# Designing a minibinder against Buchnera aphidicola FabZ

The target is the 3-hydroxyacyl-ACP dehydratase FabZ: MYENNIFDLDFIFNALHHRYPFLLVDRIIKFEKDNFIISIKNVTINEYYFQGHFPIKKIVPGILLIESIAQTAGIFLFQNNISQKCAKKYYLSSIHKAQFKKPVIPGDQMIIKVILDQFFKNFYKFNALIKVDNNIVCKSIITCTNF

The starting binder has 74 residues: SEWTLVEASKKTFKDKNGNEHVLVTGLFRDDSGKEVKVAEYYEGYYDVELDIENINILSSELAALTLRLLRYFS

This is the structural model for those sequences.
Amino acid sequence: MYENNIFDLDFIFNALHHRYPFLLVDRIIKFEKDNFIISIKNVTINEYYFQGHFPIKKIVPGILLIESIAQTAGIFLFQNNISQKCAKKYYLSSIHKAQFKKPVIPGDQMIIKVILDQFFKNFYKFNALIKVDNNIVCKSIITCTNF
Amino acid sequence: SEWTLVEASKKTFKDKNGNEHVLVTGLFRDDSGKEVKVAEYYEGYYDVELDIENINILSSELAALTLRLLRYFS
Repeated sequence: MYENNIFDLDFIFNALHHRYPFLLVDRIIKFEKDNFIISIKNVTINEYYFQGHFPIKKIVPGILLIESIAQTAGIFLFQNNISQKCAKKYYLSSIHKAQFKKPVIPGDQMIIKVILDQFFKNFYKFNALIKVDNNIVCKSIITCTNF
Repeated sequence: SEWTLVEASKKTFKDKNGNEHVLVTGLFRDDSGKEVKVAEYYEGYYDVELDIENINILSSELAALTLRLLRYFS
């Protein structure tokens, strides 16, 4: 086994139940316990959601930007609670102030930062942003729970 | 869980800069009577804001319902 980076693809597969075509995280590039996580999703012309979206222009639906944030938050929670040995499901309680600043298109690399704001018991509030070419394309506050 | 689309609408409006936006919304109801409202900007959106509050579903379920709503209008 190659010792490379603990945040390789096998790590992502252990941290999330999601698989093709709904796995929307390619790589984890930074993690700080009790603080934040940074992930990458490369957007290609071959993404399944481009098969009908949209007649004029291939744009990633805003809800899938939020789903990428949510999956990144799930990976953060998996790694932040080292006593867990398996991925958990999480419920979304709210999406607050989701701002979609610029379209995300094929060829874009999303840099996704999810910051833990606060938590109480099993409820977690995150501030999140997505950048493409160092420009903010999405910002949101999400609240979720895990099992 | 099985979800039914019980209401759907499509609304066009202009922002403060005169840019046209299309917002689609839908109400889904499952077999237990649970309801979820979904919303998405449809084609050509920029610099828009959205809130969805008081939901209690898996994030992947919300995504799937929202994609279903987009397909309904396409």

The site includes the target strand running from Y90 to F100, a helical patch around target G62, I63, L64 and E67, and loops carrying target H53, F54 and P61. Binder residues 47–57 run along that strand, while the binder helix faces the patch.

Every structure and effect here comes from a model's assessment of the interface, with nothing measured. Each trial mutates the reference, meaning the best binder so far.

## Trial 1: Y42D and L70M

The call for Y42D with L70M is that predicted binding goes down. Binder strand position 42 still touches target F54, now with a carboxylate. On the binder helix, M70 keeps target F54 but trades P61 for H53. Either the charge beside a ring or the lost proline contact could be responsible. The reference stays.

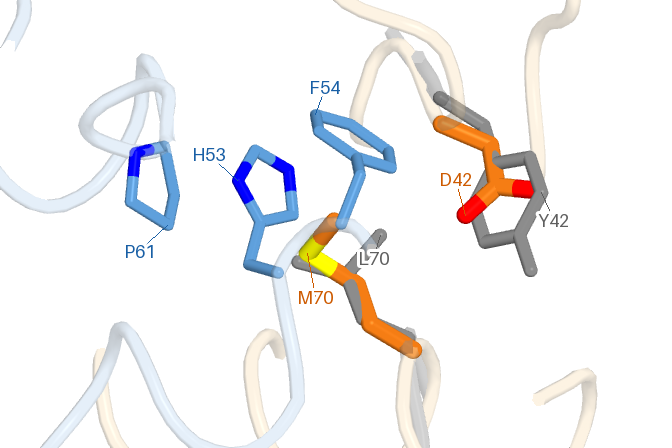
L70M and Y42D near target H53, F54 and P61, with old side chains gray, new ones orange and target residues blue. Dashes in these pictures mark polar contacts in a single prediction; only those that persist from model to model count as bonds in the text.

## Trial 2: I57T and A63W

Flag on I57T with A63W: a possible large loss of affinity. The model cannot place this binder reliably, so there are no new contacts to read. Previously, binder loop residue I57 paired with the target L92 backbone, and helix residue A63 grazed target I63, L64 and E67. Tryptophan may not fit there. Neither mutation is kept.

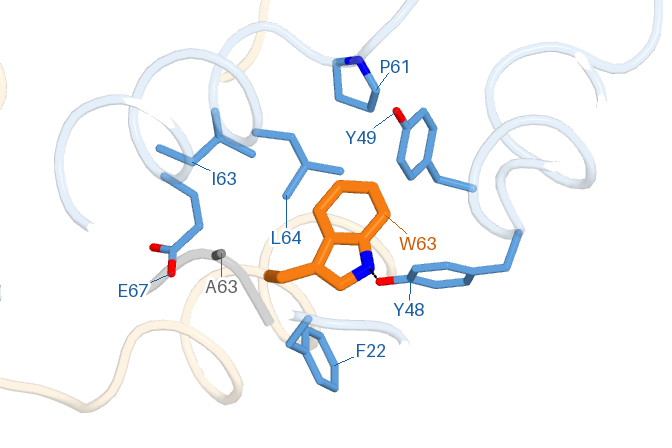
A63W with target residues including I63, L64 and E67.

## Trial 3: D47E and S60D

Following D47E and S60D, the target is predicted to be bound less well than by the reference. Binder loop position 47 loses its salt bridge and backbone bond to target K101. In the helix, D60 gains contact with target H18 and a backbone hydrogen bond to E67, but putting one acid near another may be costly. Both are dropped.

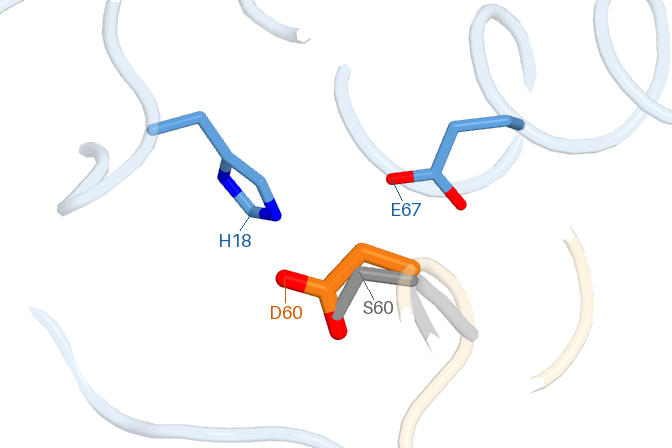
S60D beside target H18 and E67.

## Trial 4: E43I and T66W

For E43I with T66W, predicted binding falls sharply, and no trustworthy complex emerges. In the reference, binder strand residue E43 rests against target F54 and helix residue T66 against target I63. A bulky indole could crowd the helix off the surface, though E43I may also contribute. The reference is unchanged.

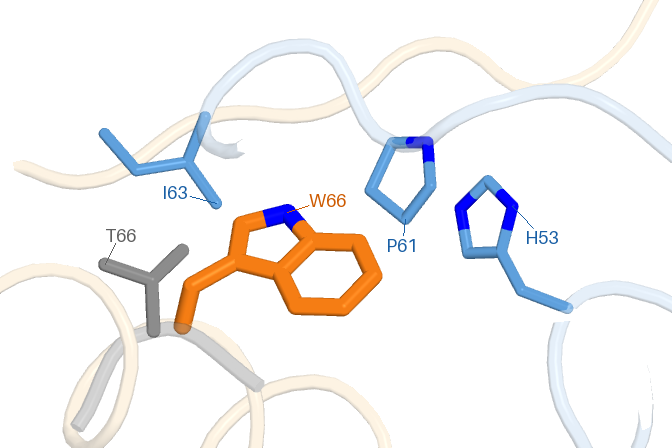
T66W near target H53, P61 and I63.

## Trial 5: Y46G and L62F

Y46G with L62F points to a possible affinity gain. Binder loop residue Y46 only skimmed the target, whereas G46 forms a backbone hydrogen bond with target F100, perhaps thanks to glycine's flexibility. On the helix, L62 reached only target I63, while F62 also reaches L92 and I95, a nonpolar cluster well suited to a ring. This pair becomes the reference.

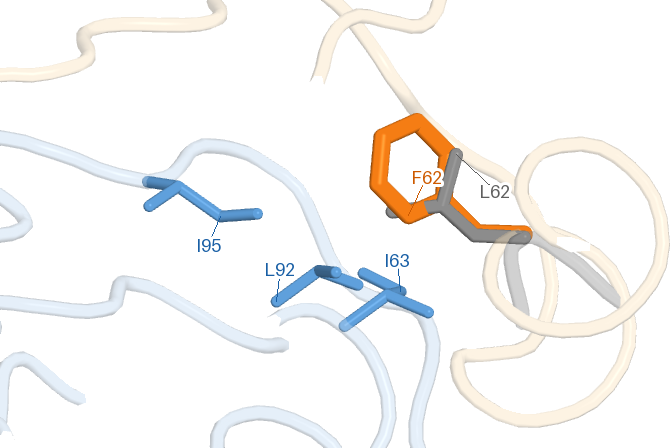
L62F among target I63, L92 and I95.

## Trial 6: Y42L and L58P

With Y42L and L58P, the binder is expected to hold the target better than the reference does. Binder position 42 gives up target F54, which binder L67 now contacts. P58, just before the helix, keeps target Y91 and lets go of K89, and nearby binder N56 gains a hydrogen bond to target S93. Proline may steady this loop, but its effect is not isolated. Both carry forward.

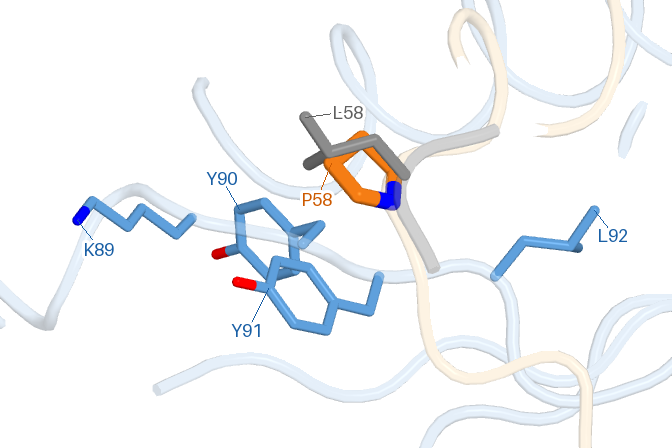
L58P alongside target K89, Y90, Y91 and L92.

## Trial 7: I52V and I55N

The prediction for I52V with I55N is much weaker binding. Binder strand residue V52 preserves the backbone bond and contact with target I95. In the loop, however, I55 lay across target L92 through I95 and paired with the S93 backbone, while N55 only brushes S93. The binder also moves on the target, plausibly because a hydrophobic anchor is gone. Neither is retained.

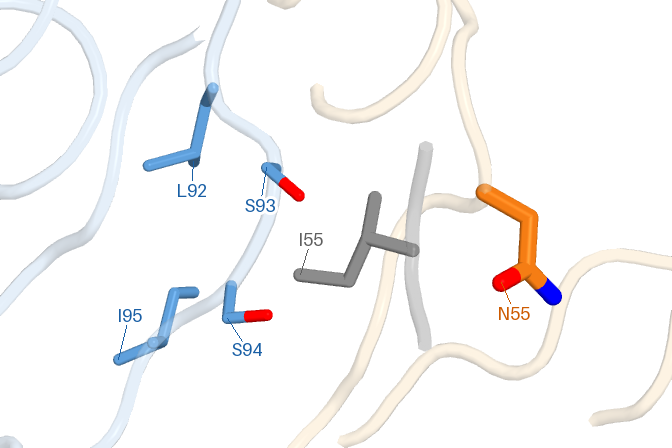
I55N next to target L92, S93, S94 and I95.

## Trial 8: E53Y and I55T

E53Y with I55T raises a flag for a large predicted affinity loss. Binder loop residue Y53 still hydrogen-bonds to target H96 but leans against S94 instead. T55 pairs with target S93 and bonds to the L92 backbone, yet lacks isoleucine's broad nonpolar contact. As in trial 7, that suggests position 55 needs hydrophobic bulk. The reference stands.

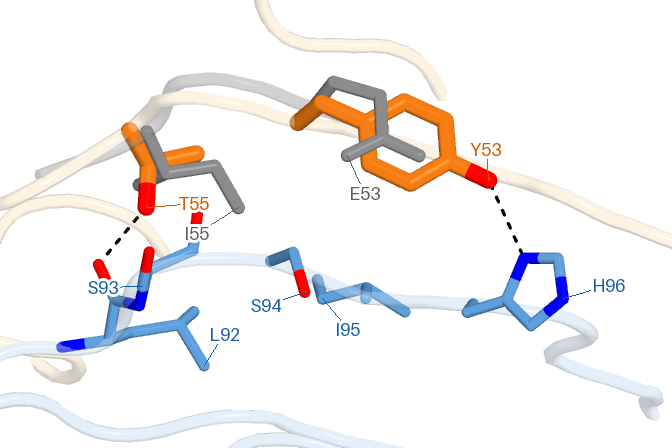
I55T and E53Y along target L92 through H96.

## Trial 9: D51E and A63R

After D51E and A63R, modelled binding is far poorer than the reference's. Binder strand residue E51 touches target H96 but loses aspartate's hydrogen bond to the K97 backbone. Unlike alanine, R63 engages target F22 and L64, hydrogen-bonds to Y48 and forms a salt bridge with E67. Meanwhile, binder L50 loses its backbone bond to target K97, so the new helix contacts may come at the strand's expense. Both are discarded.

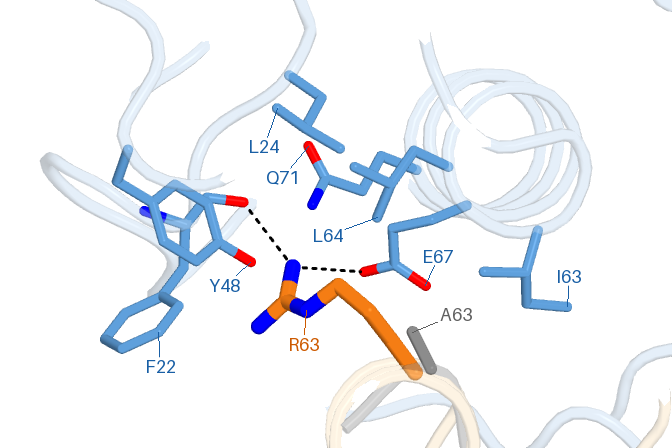
A63R with target residues including F22, Y48, L64 and E67.

## Trial 10: E53R and F62Q

The call on E53R with F62Q is that predicted binding drops steeply. Binder R53 stays against target H96 without glutamate's hydrogen bond. Q62 keeps none of phenylalanine's contacts with target I63, L92 and I95, and binder N56 loses its bonds to target L92 and S93. A polar amide is probably a poor match for that greasy cluster. We keep the reference.

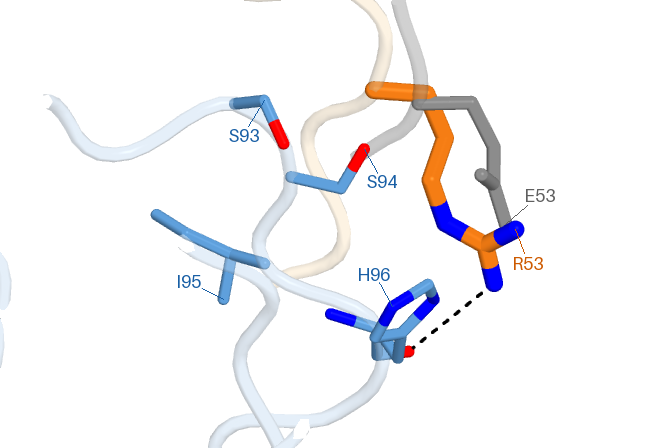
E53R near target S93, S94, I95 and H96.

## Trial 11: E49I and L50T

Flag on E49I with L50T: affinity is possibly much lower. Binder loop residue I49 retains target K97 but loses Q99. On the strand, T50 pairs with target A98 but no longer with K97, and binder D51 also loses its bond to the K97 backbone. The pairing seems to loosen, though either mutation could cause that. Neither goes forward.

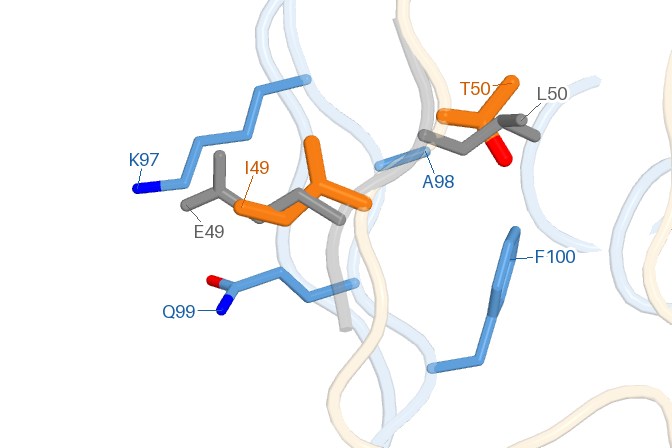
L50T and E49I beside target K97, A98, Q99 and F100.

## Trial 12: I52S and S59I

Following I52S and S59I, the target should be bound far less well, according to the model. Binder S52 keeps its backbone bond and contact with target I95, with less nonpolar surface to offer. At the start of the helix, I59 spreads over target H18, A70, Q71 and Y90 through L92 but gives up serine's hydrogen bond to E67. Binder S60 loses its bond to target E67 too, which may leave that acid short of partners. The reference remains.

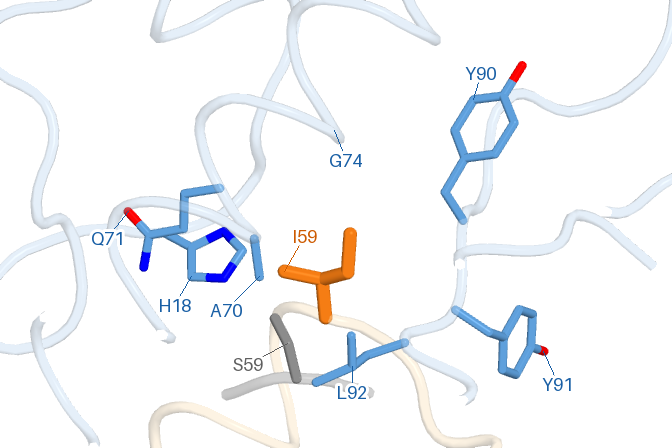
S59I with target residues including H18, A70, Q71, Y90 and L92.

## Trial 13: E40D and Y41F

For E40D with Y41F, predicted binding goes up. Both sit on a binder strand. D40 keeps glutamate's hydrogen bonds to the backbone of target G62 and I63, where exposed amides at a helix start would suit a carboxylate. F41 meets target F100, which tyrosine did not consistently reach. The shorter acid, the new aromatic contact or both may help. This is the new reference.

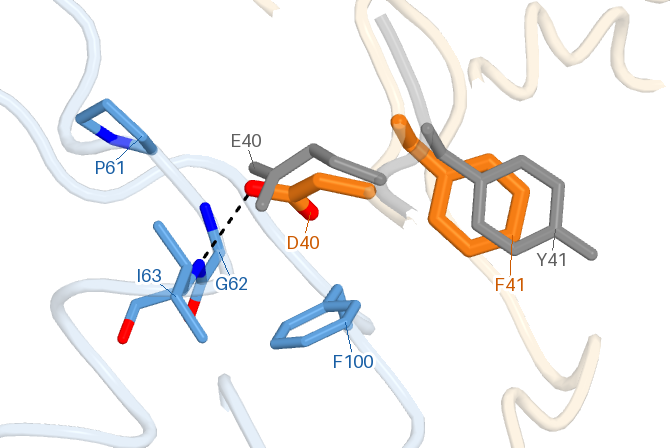
E40D and Y41F with target P61, G62, I63 and F100.

## Trial 14: Y45E and D51F

Y45E with D51F signals a possible major affinity loss. Binder loop residue Y45 covered target F100 through P103, while E45 reaches only P103. F51 still touches target H96, but its side chain cannot replace aspartate's hydrogen bonds to H96 and the K97 backbone. Binder G46 also unpairs from target F100. Both mutations remove plausible supports, and both are dropped.

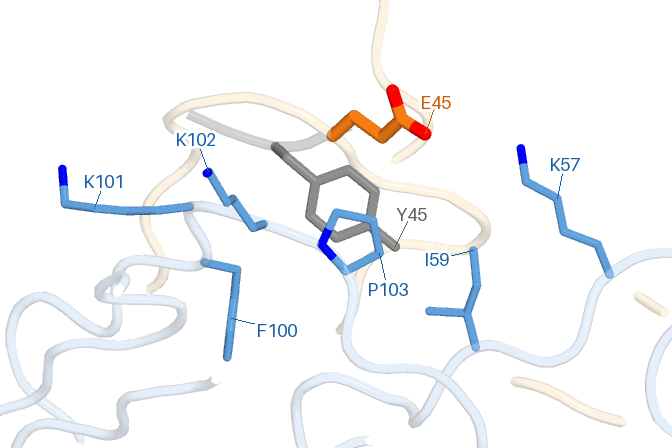
Y45E with target residues including F100, K101, K102 and P103.

## Trial 15: L50V and P58F

With L50V and P58F, predicted binding is far weaker than the reference's. Binder V50 keeps its backbone bonds to target K97 and A98, and F58 adds target K89 to the Y91 contact. Hydrogen bonds from binder D47 to target Q99 and binder N56 to target S93 disappear, but the contacts do not really explain so large a drop. The reference holds.

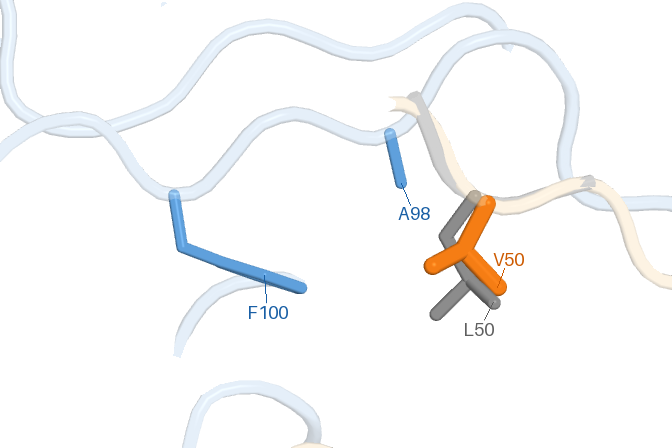
L50V near target A98 and F100.

## Trial 16: I57L and R71K

The call for I57L with R71K is that predicted binding is about flat. Binder L57 keeps the bond to target L92, as one would expect of a backbone interaction. On the helix, K71 loses arginine's contact with target H53, and F62 slips off target L92, with little apparent net cost. Neither mutation is adopted.

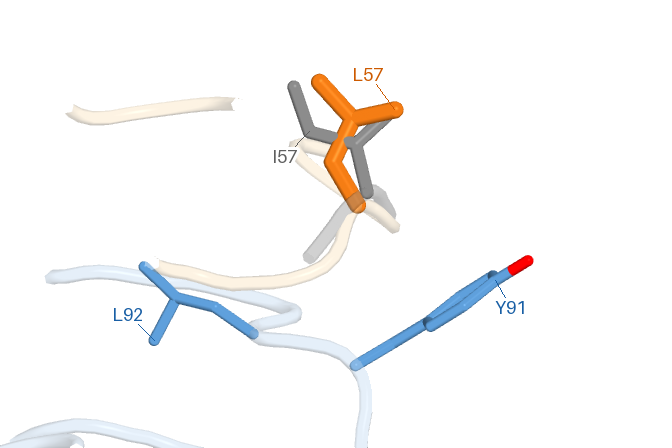
I57L beside target Y91 and L92.

## Trial 17: Y45R and D47E

Flag on Y45R with D47E: possibly no real change in affinity. Binder R45 still lies along target F100, K102 and P103 and adds a hydrogen bond to the V60 backbone, so a long side chain can apparently stand in for the ring. Binder E47 loses the bond to target Q99 but, unlike in trial 3, preserves the K101 salt bridge. The reference stays.

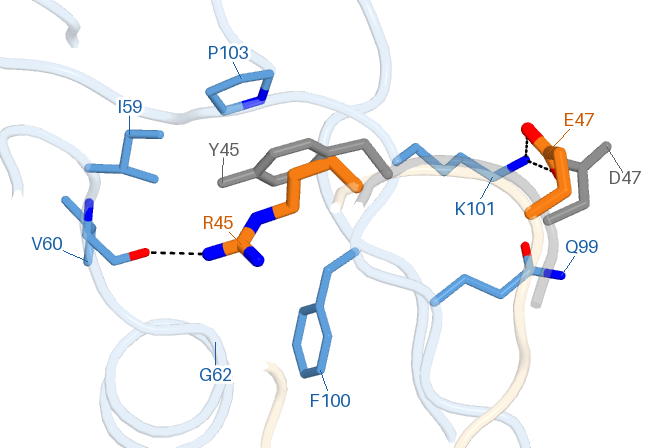
Y45R and D47E with target residues including V60, F100, K101 and P103.

## Trial 18: S60G and L67I

Following S60G and L67I, the target is expected to be bound less tightly than by the reference. On the binder helix, G60 loses serine's backbone bond to target E67, and glycine may also weaken the helix. I67 keeps target P61, I63 and L64 but no longer reaches F54. Neither is kept.

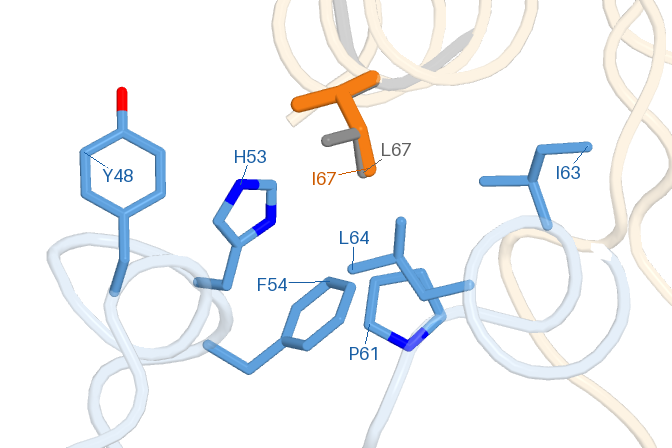
L67I with target residues including F54, P61, I63 and L64.

## The resulting binder

The best design comes from trial 13 and carries E40D, Y41F, Y42L, Y46G, L58P and L62F. It is predicted to bind far better than the start, with a confidently modelled interface.

Final sequence: SEWTLVEASKKTFKDKNGNEHVLVTGLFRDDSGKEVKVADFLEGYGDVELDIENINIPSSEFAALTLRLLRYFS

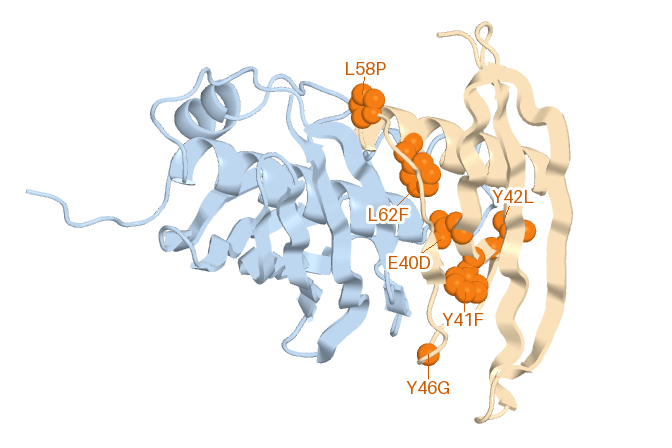
The final complex, with the target pale blue, the binder pale orange and side chains that differ from the start as orange spheres.

## What this target wants

Mutations always came in pairs, so preferences at individual positions are inferences. The predictions favor extended backbone pairing between binder residues 46–57 and target L92 through F100, supported by binder L50, I52 and especially a bulky hydrophobe at 55. Glycine at 46 and proline at 58 suit the ends of this stretch.

They also favor phenylalanine at binder 62 against target I63, L92 and I95, phenylalanine at binder 41 against target F100, and leucine at binder 67 over target F54 and P61. Binder 45 accepts tyrosine or arginine along the target's F100–P103 stretch.

The favored polar contacts are binder D40 with the target G62 and I63 backbone, an acid at binder 47 with target K101, binder D51 with target H96 and K97, and binder S59 and S60 with target E67.

The predictions argue against polar residues at binder 55 or 62, large ones at 63 or 66, and replacing L50, D51 or E53 as tried here. Extra contacts alone are a poor guide, since the designs with R63 and I59 gain them and still have much weaker predicted binding.